A phenylalanine on an N-terminal helix of the target, thioredoxin, marks the site considered here, where alanines and leucines lie alongside acidic residues and an edge of the β-sheet. The binder is a 75-residue minibinder with two helices. All structures and effects on binding below are model predictions, and none has been tested at the bench.

Target sequence: MATRDISADAFNDLIHDNDIVLVDFWASWCGPCRQFGPVFEASSEANPDVVHAKVDTEAEQALASAANVRSIPTLMVFKQGQLVFNQAGALPPASLADLLQQVRDLDVEAALREQEV

Starting binder: QRNQLGVSAKIQLRYKRLMVQYYADEIAETKKRLRKLKSRKARRRARARIRRDQRSFRRSLRDYRAFLRLLRRMQ

The predicted pose of the binder on its target:
């Protein structure tokens, strides 16, 4: 019960009403998605202060397209309403844990400045 | 140099713009369906969806505009 299946009409509120939100874009036919699911669930149990949301791309095709999801699984992370991570592919448990620690330590404005060429 | 964390302003702007357009399109589509729906229950659901999507649209638009202001301040 730690992860949430969400729809497009809840998506925007979730991202803006919570400090850190992880979003797993997945589909039932996707083998790597099924392998990542337990990793995501374990992360949600270990990090109850972080919202772990799942978007079924078959049920939410228009949302996934609008979010520019081109392959699954895709993990997006939002902090304070801002997109701070967007990567296709599953992460191993240690990589996801490390990502979360980095997100907790992230200064969103400073990170944005670092993206300038 | 490359790390897992961080998304360029260009990518964030594209995401935010697409989300604004997404909710605008959904509102328009639901309004079109509403004109043809006959069931009282179906019409009530469509109106409720429009109201939720309008709120989401306004939040997306505020987010997009706030991000533009942040980028200008960082110049």
């Amino acid at each position: 019960m730690a992860t949430r299946d969400i729809s497009a009409d809840a998506f925007n509120d979730l991202i803006h009403d919570n400090d850190i939100v992880l979003v797993d874009f997945w589909a039932s036919w996707c083998g790597p998605c099924r392998q990542f699911g337990p990793v995501f669930e374990a992360s949600s149990e270990a990090n109850p202060d972080v919202v772990h949301a799942k978007v079924d791309t078959e049920a939410e095709q228009a949302l996934a397209s609008a979010a520019n999801v081109r392959s699954i699984p895709t993990l997006m992370v939002f902090k304070q309403g801002q997109l701070v991570f967007n990567q296709a592919g599953a992460l191993p448990p240690a990589s996801l844990a490390d990502l979360l620690q980095q997100v907790r330590d992230l200064d969103v404005e400073a990170a944005l400045r670092e993206q300038e060429v | 140099q490359r790390n897992q964390l961080g998304v360029s302003a260009k990518i964030q702007l594209r995401y935010k713009r697409l989300m604004v357009q997404y909710y605008a399109d959904e509102i328009a589509e639901t309004k079109k369906r509403l004109r043809k729906l006959k069931s009282r229950k179906a019409r009530r659901r469509a109106r409720a969806r429009i109201r939720r999507d309008q709120r989401s649209f306004r939040r997306s638009l505020r987010d997009y505009r706030a991000f533009l202001r942040l980028l200008r301040r960082m110049q």

The starting design has no reliably predicted binding mode. Each trial mutates the reference, meaning the best design so far, and is compared with it.

## Trial 1: Y15F

Binder Y15, in helix 1, has no contacts that can be assigned without a dependable pose. Removing its hydroxyl is predicted to stabilize the complex, and Y15F enters the reference. F15 rests against target F11, A67, F78 and L83, a nonpolar patch that probably offers a hydroxyl no partner.

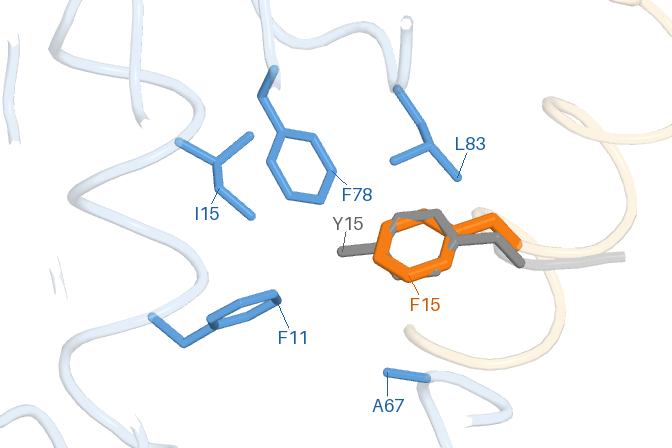
Y15F beside target F11, I15, A67, F78 and L83, with the old side chain gray, the new one orange and target residues blue. The close-ups each come from a single predicted structure, whose polar contacts are dashed; a bond that most other predictions lack is treated as absent in the text.

## Trial 2: Y22F

Further along helix 1, Y22 lies against target A8, A62, L63 and A66. The mutation is predicted to be very helpful and is kept. F22 has the same neighbors, while binder M19 gains contact with target A66 and A67. The likely benefit is that the ring can cover these nonpolar residues without stripping water from a hydroxyl.

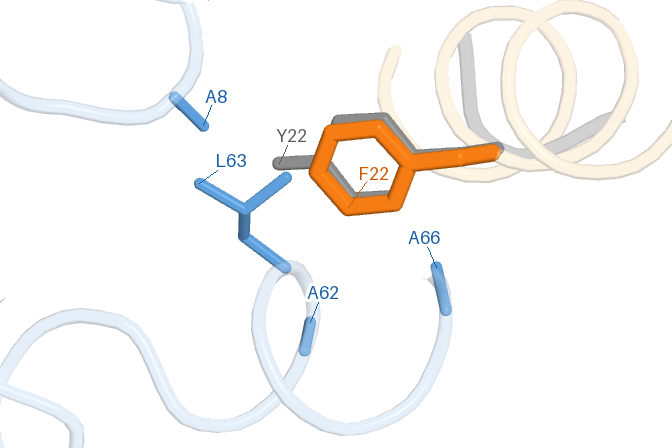
Y22F with target A8, A62, L63 and A66.

## Trial 3: R14E+F15L

Binder R14 only grazes target N68, while F15 sits on target F11, A67, F78 and L83. Together the mutations are predicted to destabilize the complex greatly, so both are dropped. E14 finds no lasting contact, L15 misses F11, and binder M19 leaves target A66 and A67. Either the smaller side chain or the added negative charge near an acidic target could be responsible; this trial cannot separate them.

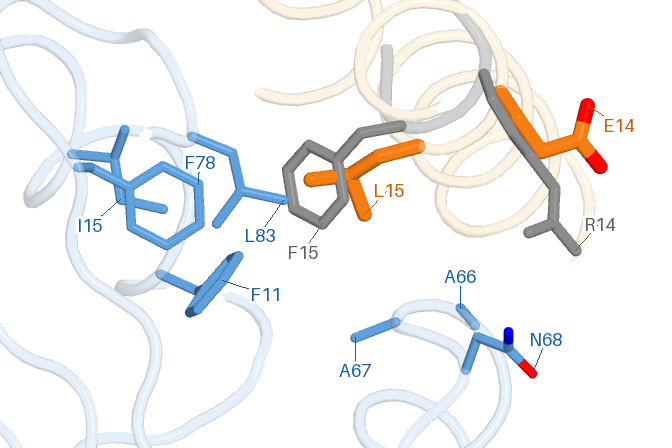
R14E+F15L with target F11, I15, A66, A67, N68, F78 and L83.

## Trial 4: Q12N

Binder Q12, in helix 1, touches target Q82 and L83 and hydrogen-bonds to the L83 backbone. Shortening it is predicted to be helpful, and Q12N is carried forward. Asparagine keeps these interactions, and binder V7 gains contact with target V108. The shorter amide may make the same bond with less flexibility to give up.

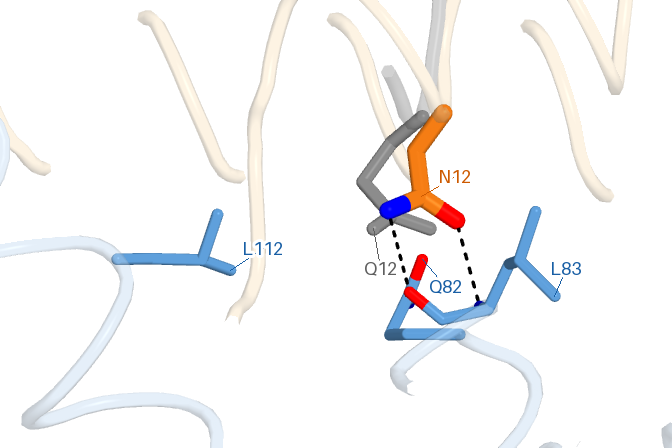
Q12N with target Q82, L83 and L112.

## Trial 5: L18N

L18, in binder helix 1, brushes target A66. Its replacement is predicted to be harmless but brings no gain, so the reference stands. N18 hydrogen-bonds to the A66 backbone, perhaps only repaying the cost of taking the amide out of water.

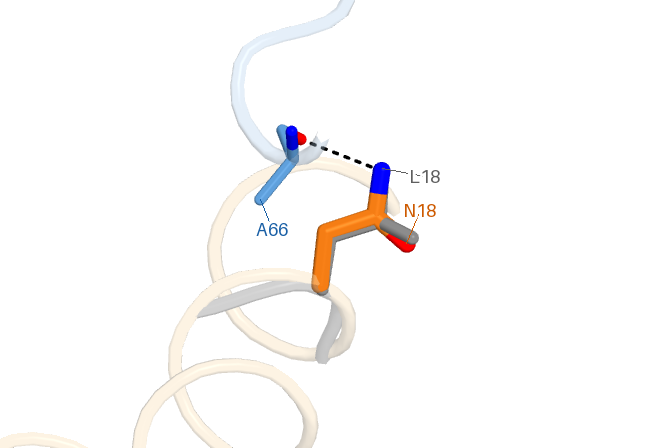
L18N with target A66.

## Trial 6: K10R

Binder K10, in helix 1, has no persistent contact with the target. The predicted effect of arginine is neutral, and it is not adopted. R10 makes no lasting contact either and keeps the same charge, so the target probably sees little difference.

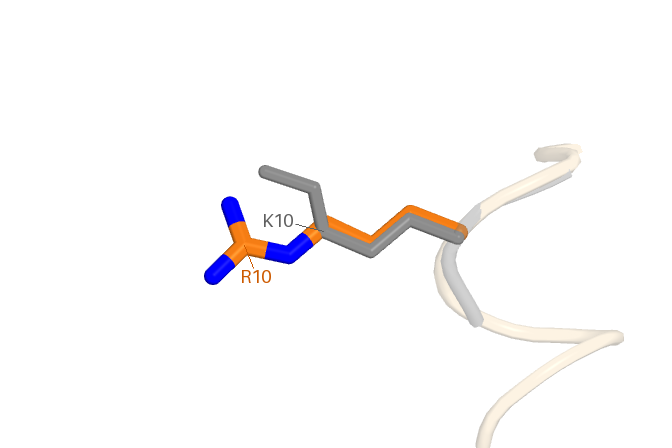
K10R, with no target residue near enough to draw.

## Trial 7: S8N

S8, in the binder's N-terminal loop, lightly touches target L112 and Q115. The mutation is predicted to leave stability essentially unchanged, and serine stays. N8 just reaches Q115, and binder V7 loses contact with target V84. This peripheral position seems to accept either small polar residue.

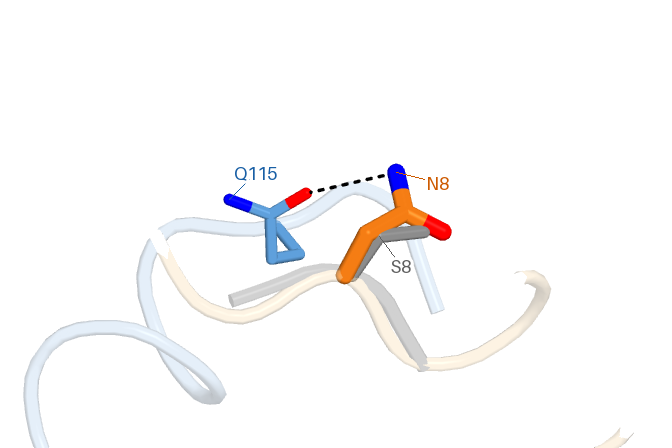
S8N with target Q115.

## Trial 8: L18N+R33E

Binder L18 skims target A66, and R33, later in helix 1, has no regular target partner. The pair is predicted to be harmless, with no advantage over the reference, and is set aside. N18 again bonds to the A66 backbone, and E33 stays clear of the target. Binder R59 and D63 lose interactions with target D13 and H16, respectively, at no evident cost.

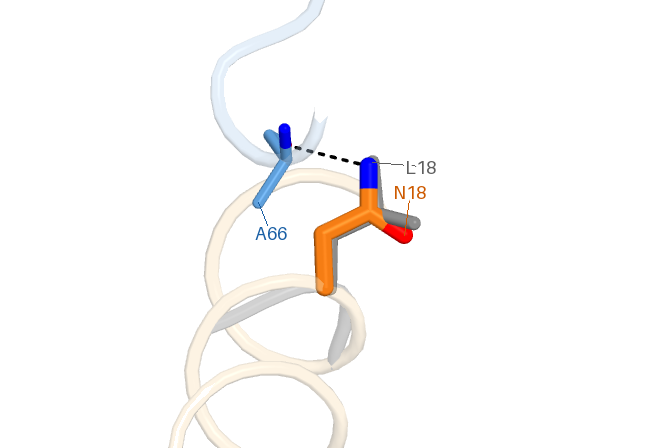
The L18N mutation of this pair, with target A66.

## Trial 9: S60W

S60, in binder helix 2, makes glancing contact with target N12. Tryptophan here is predicted to be very harmful and is rejected. W60 presses on target F11, N12 and I15, but binder M19 loses target F11, and binder F22 loses target A8 and L63. Binder D53 also comes close to the like-charged target D9. The bulky ring probably wedges helix 1 away from its patch.

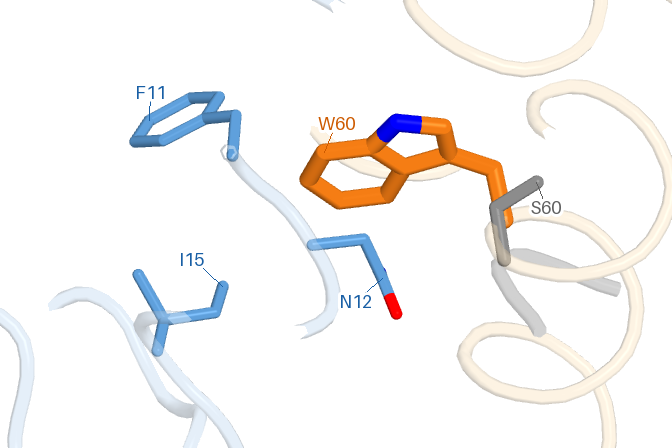
S60W with target F11, N12 and I15.

## Trial 10: F22Y

Binder F22 covers target A8, A62, L63 and A66. Restoring the hydroxyl is predicted to destabilize the complex severely, so phenylalanine remains. Y22 touches the same residues, and the contacts alone do not explain the loss. Together with trial 2, the result suggests a penalty for placing a polar group on this nonpolar surface.

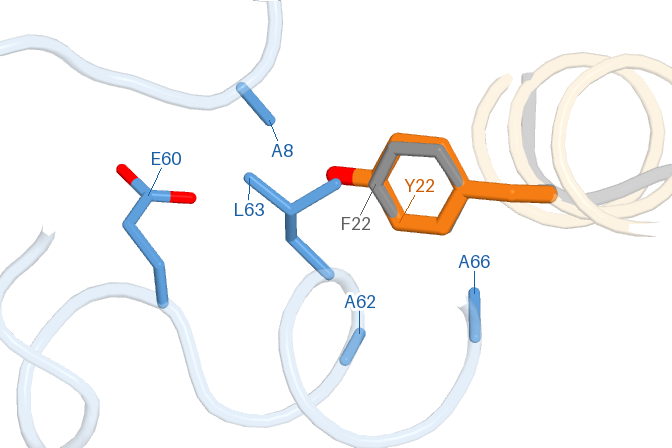
F22Y with target A8, E60, A62, L63 and A66.

## Trial 11: N12Y

Binder N12 lies against target Q82 and L83 and bonds to the L83 backbone. A strongly harmful effect is predicted for tyrosine, which is discarded. The variant has no trustworthy pose from which to read contacts. A large ring plausibly cannot fit where either amide could reach the backbone.

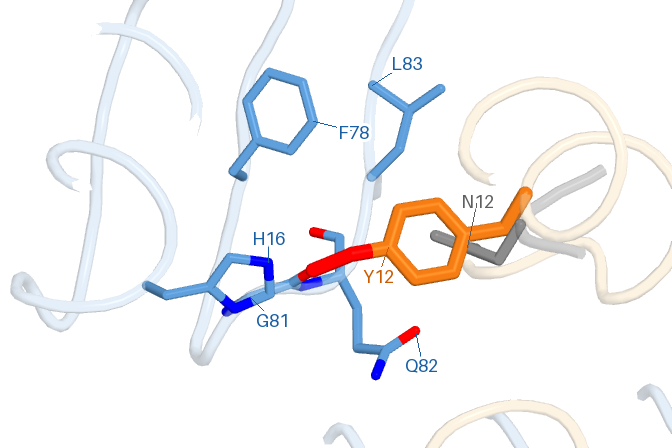
N12Y with target H16, F78, G81, Q82 and L83.

## Trial 12: V7Q

V7, in the binder's loop, nestles among target V84, V108, A111 and L112, and its backbone hydrogen-bonds to target Q115. The mutation is predicted to destabilize the complex and is not kept. Q7 touches only L83 and V84, and the backbone bonds from binder positions 7 and 9 to Q115 disappear. Valine probably anchors the loop against the target's C-terminal helix in a way that polar glutamine cannot.

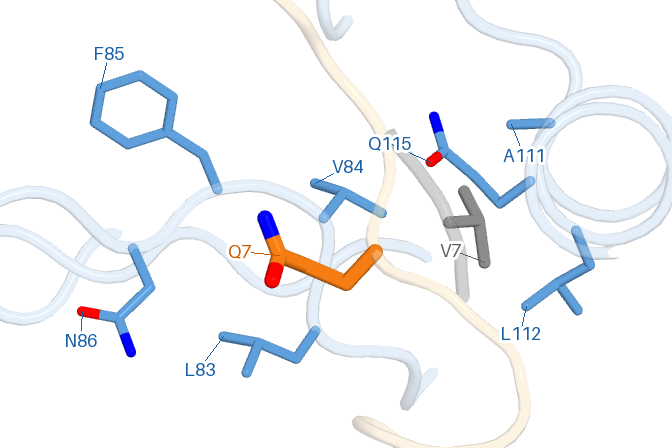
V7Q with target L83, V84, F85, N86, A111, L112 and Q115.

## Trial 13: D53N+S60Y

In binder helix 2, D53 barely reaches target D9, and S60 grazes target N12. The combination is predicted to be very harmful, and the reference is retained. N53 has no stable contact, while Y60 leans on target N12. The resemblance to S60W points to crowding at position 60, although neither mutation is tested alone.

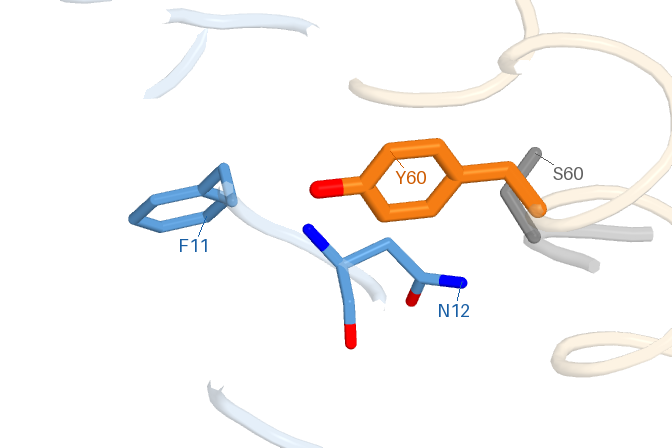
The S60Y mutation of this pair, with target F11 and N12.

## Trial 14: L18N+D53L

Binder L18 and D53 have only marginal contact with target A66 and D9, respectively. This pair is predicted to stabilize the complex, and both mutations join the reference. N18 bonds to the A66 backbone, while L53 still hardly touches D9. Binder R55 gains a salt bridge to target D13, and binder R59 a bond to the backbone of target H16.

Because L18N alone was predicted to be neutral, D53L is the likelier contributor, though the two may work together. Removing a negative charge near target D9 could let helix 2 settle against the acidic surface.

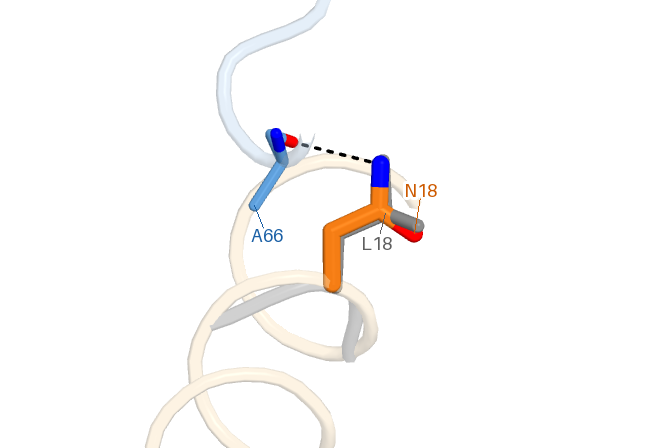
The L18N mutation of this pair, with target A66.

## Trial 15: Y23H

Y23, in binder helix 1, touches target N12 and hydrogen-bonds to the backbones of target A8 and N12. Histidine is predicted to be harmless, without improving on tyrosine, and is not retained. H23 keeps the contact with N12 but loses the hydrogen bonds, while the binder's N-terminal loop shifts. Those bonds may contribute little, or the shift may offset their loss.

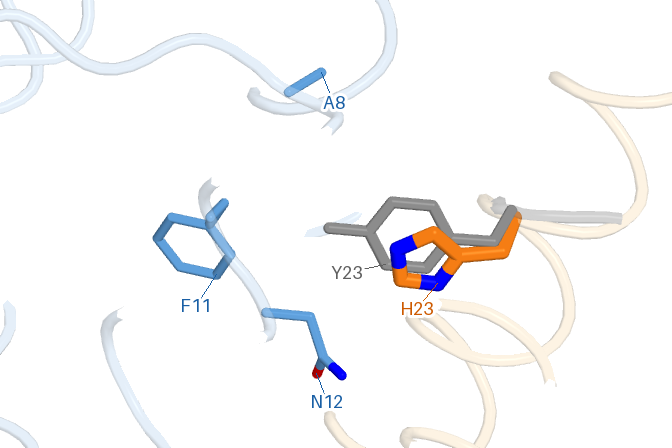
Y23H with target A8, F11 and N12.

## Trial 16: F15L

In the current reference, binder F15 contacts target F11, A67 and F78. Leucine is predicted to make little difference to stability, so the reference is unchanged. L15 touches A67, F78 and L83, apparently enough nonpolar cover. This casts suspicion on R14E, or the pairing, in trial 3, though the surrounding design has changed since then.

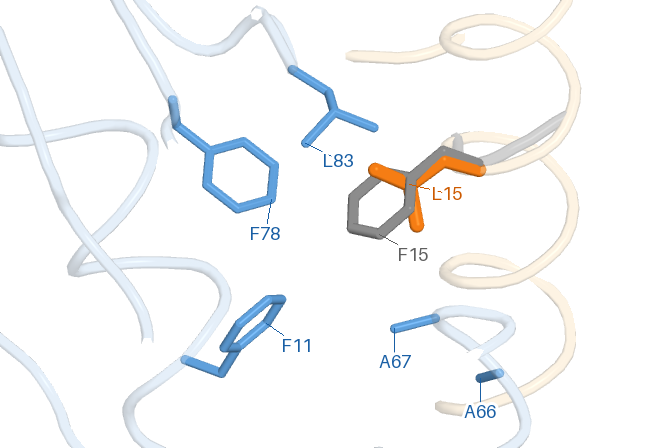
F15L with target F11, A66, A67, F78 and L83.

## Final design

The best design comes from trial 14 and carries Q12N+Y15F+L18N+Y22F+D53L. It is predicted to form a far more stable complex than the start, with a confidently modelled interface.

Final binder: QRNQLGVSAKINLRFKRNMVQFYADEIAETKKRLRKLKSRKARRRARARIRRLQRSFRRSLRDYRAFLRLLRRMQ

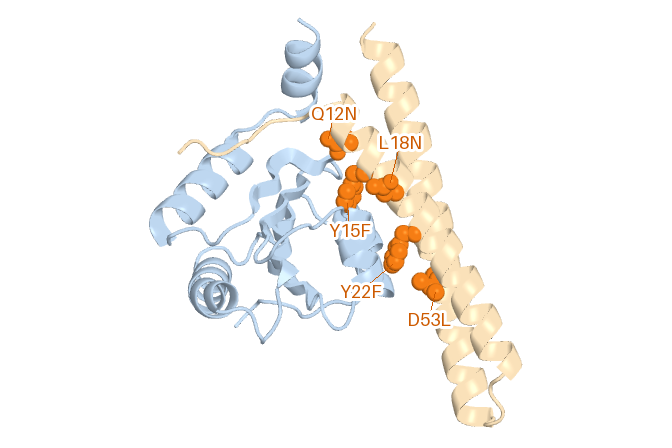
The final complex, with the target pale blue, the binder pale orange and side chains that differ from the start as orange spheres.

## What the target wants

The predictions favor a nonpolar face on binder helix 1: phenylalanine at 22 over target A8, A62, L63 and A66, and phenylalanine or leucine at 15 by target A67 and F78. Binder M19 lies between them, though it was never varied. They also favor a short amide at binder position 12, bonding to the target L83 backbone, and a nonpolar valine at 7 between the target's sheet and C-terminal helix.

On helix 2, the modelled interface pairs binder R49, R52, R55 and R59 with the acidic patch of target D9, D13 and D17. Those arginines were not varied either, but the predictions favor small serine at 60 and, tentatively, leucine over aspartate at 53. Binder positions 8, 10, 18, 23 and 33 tolerate the substitutions tried.

The predictions disfavor tyrosine at binder positions 12, 15 and 22, glutamine at 7, bulky rings at 60 and possibly glutamate at 14. Added contacts or hydrogen bonds do not by themselves improve predicted binding, particularly when they come at the expense of the nonpolar packing of helix 1.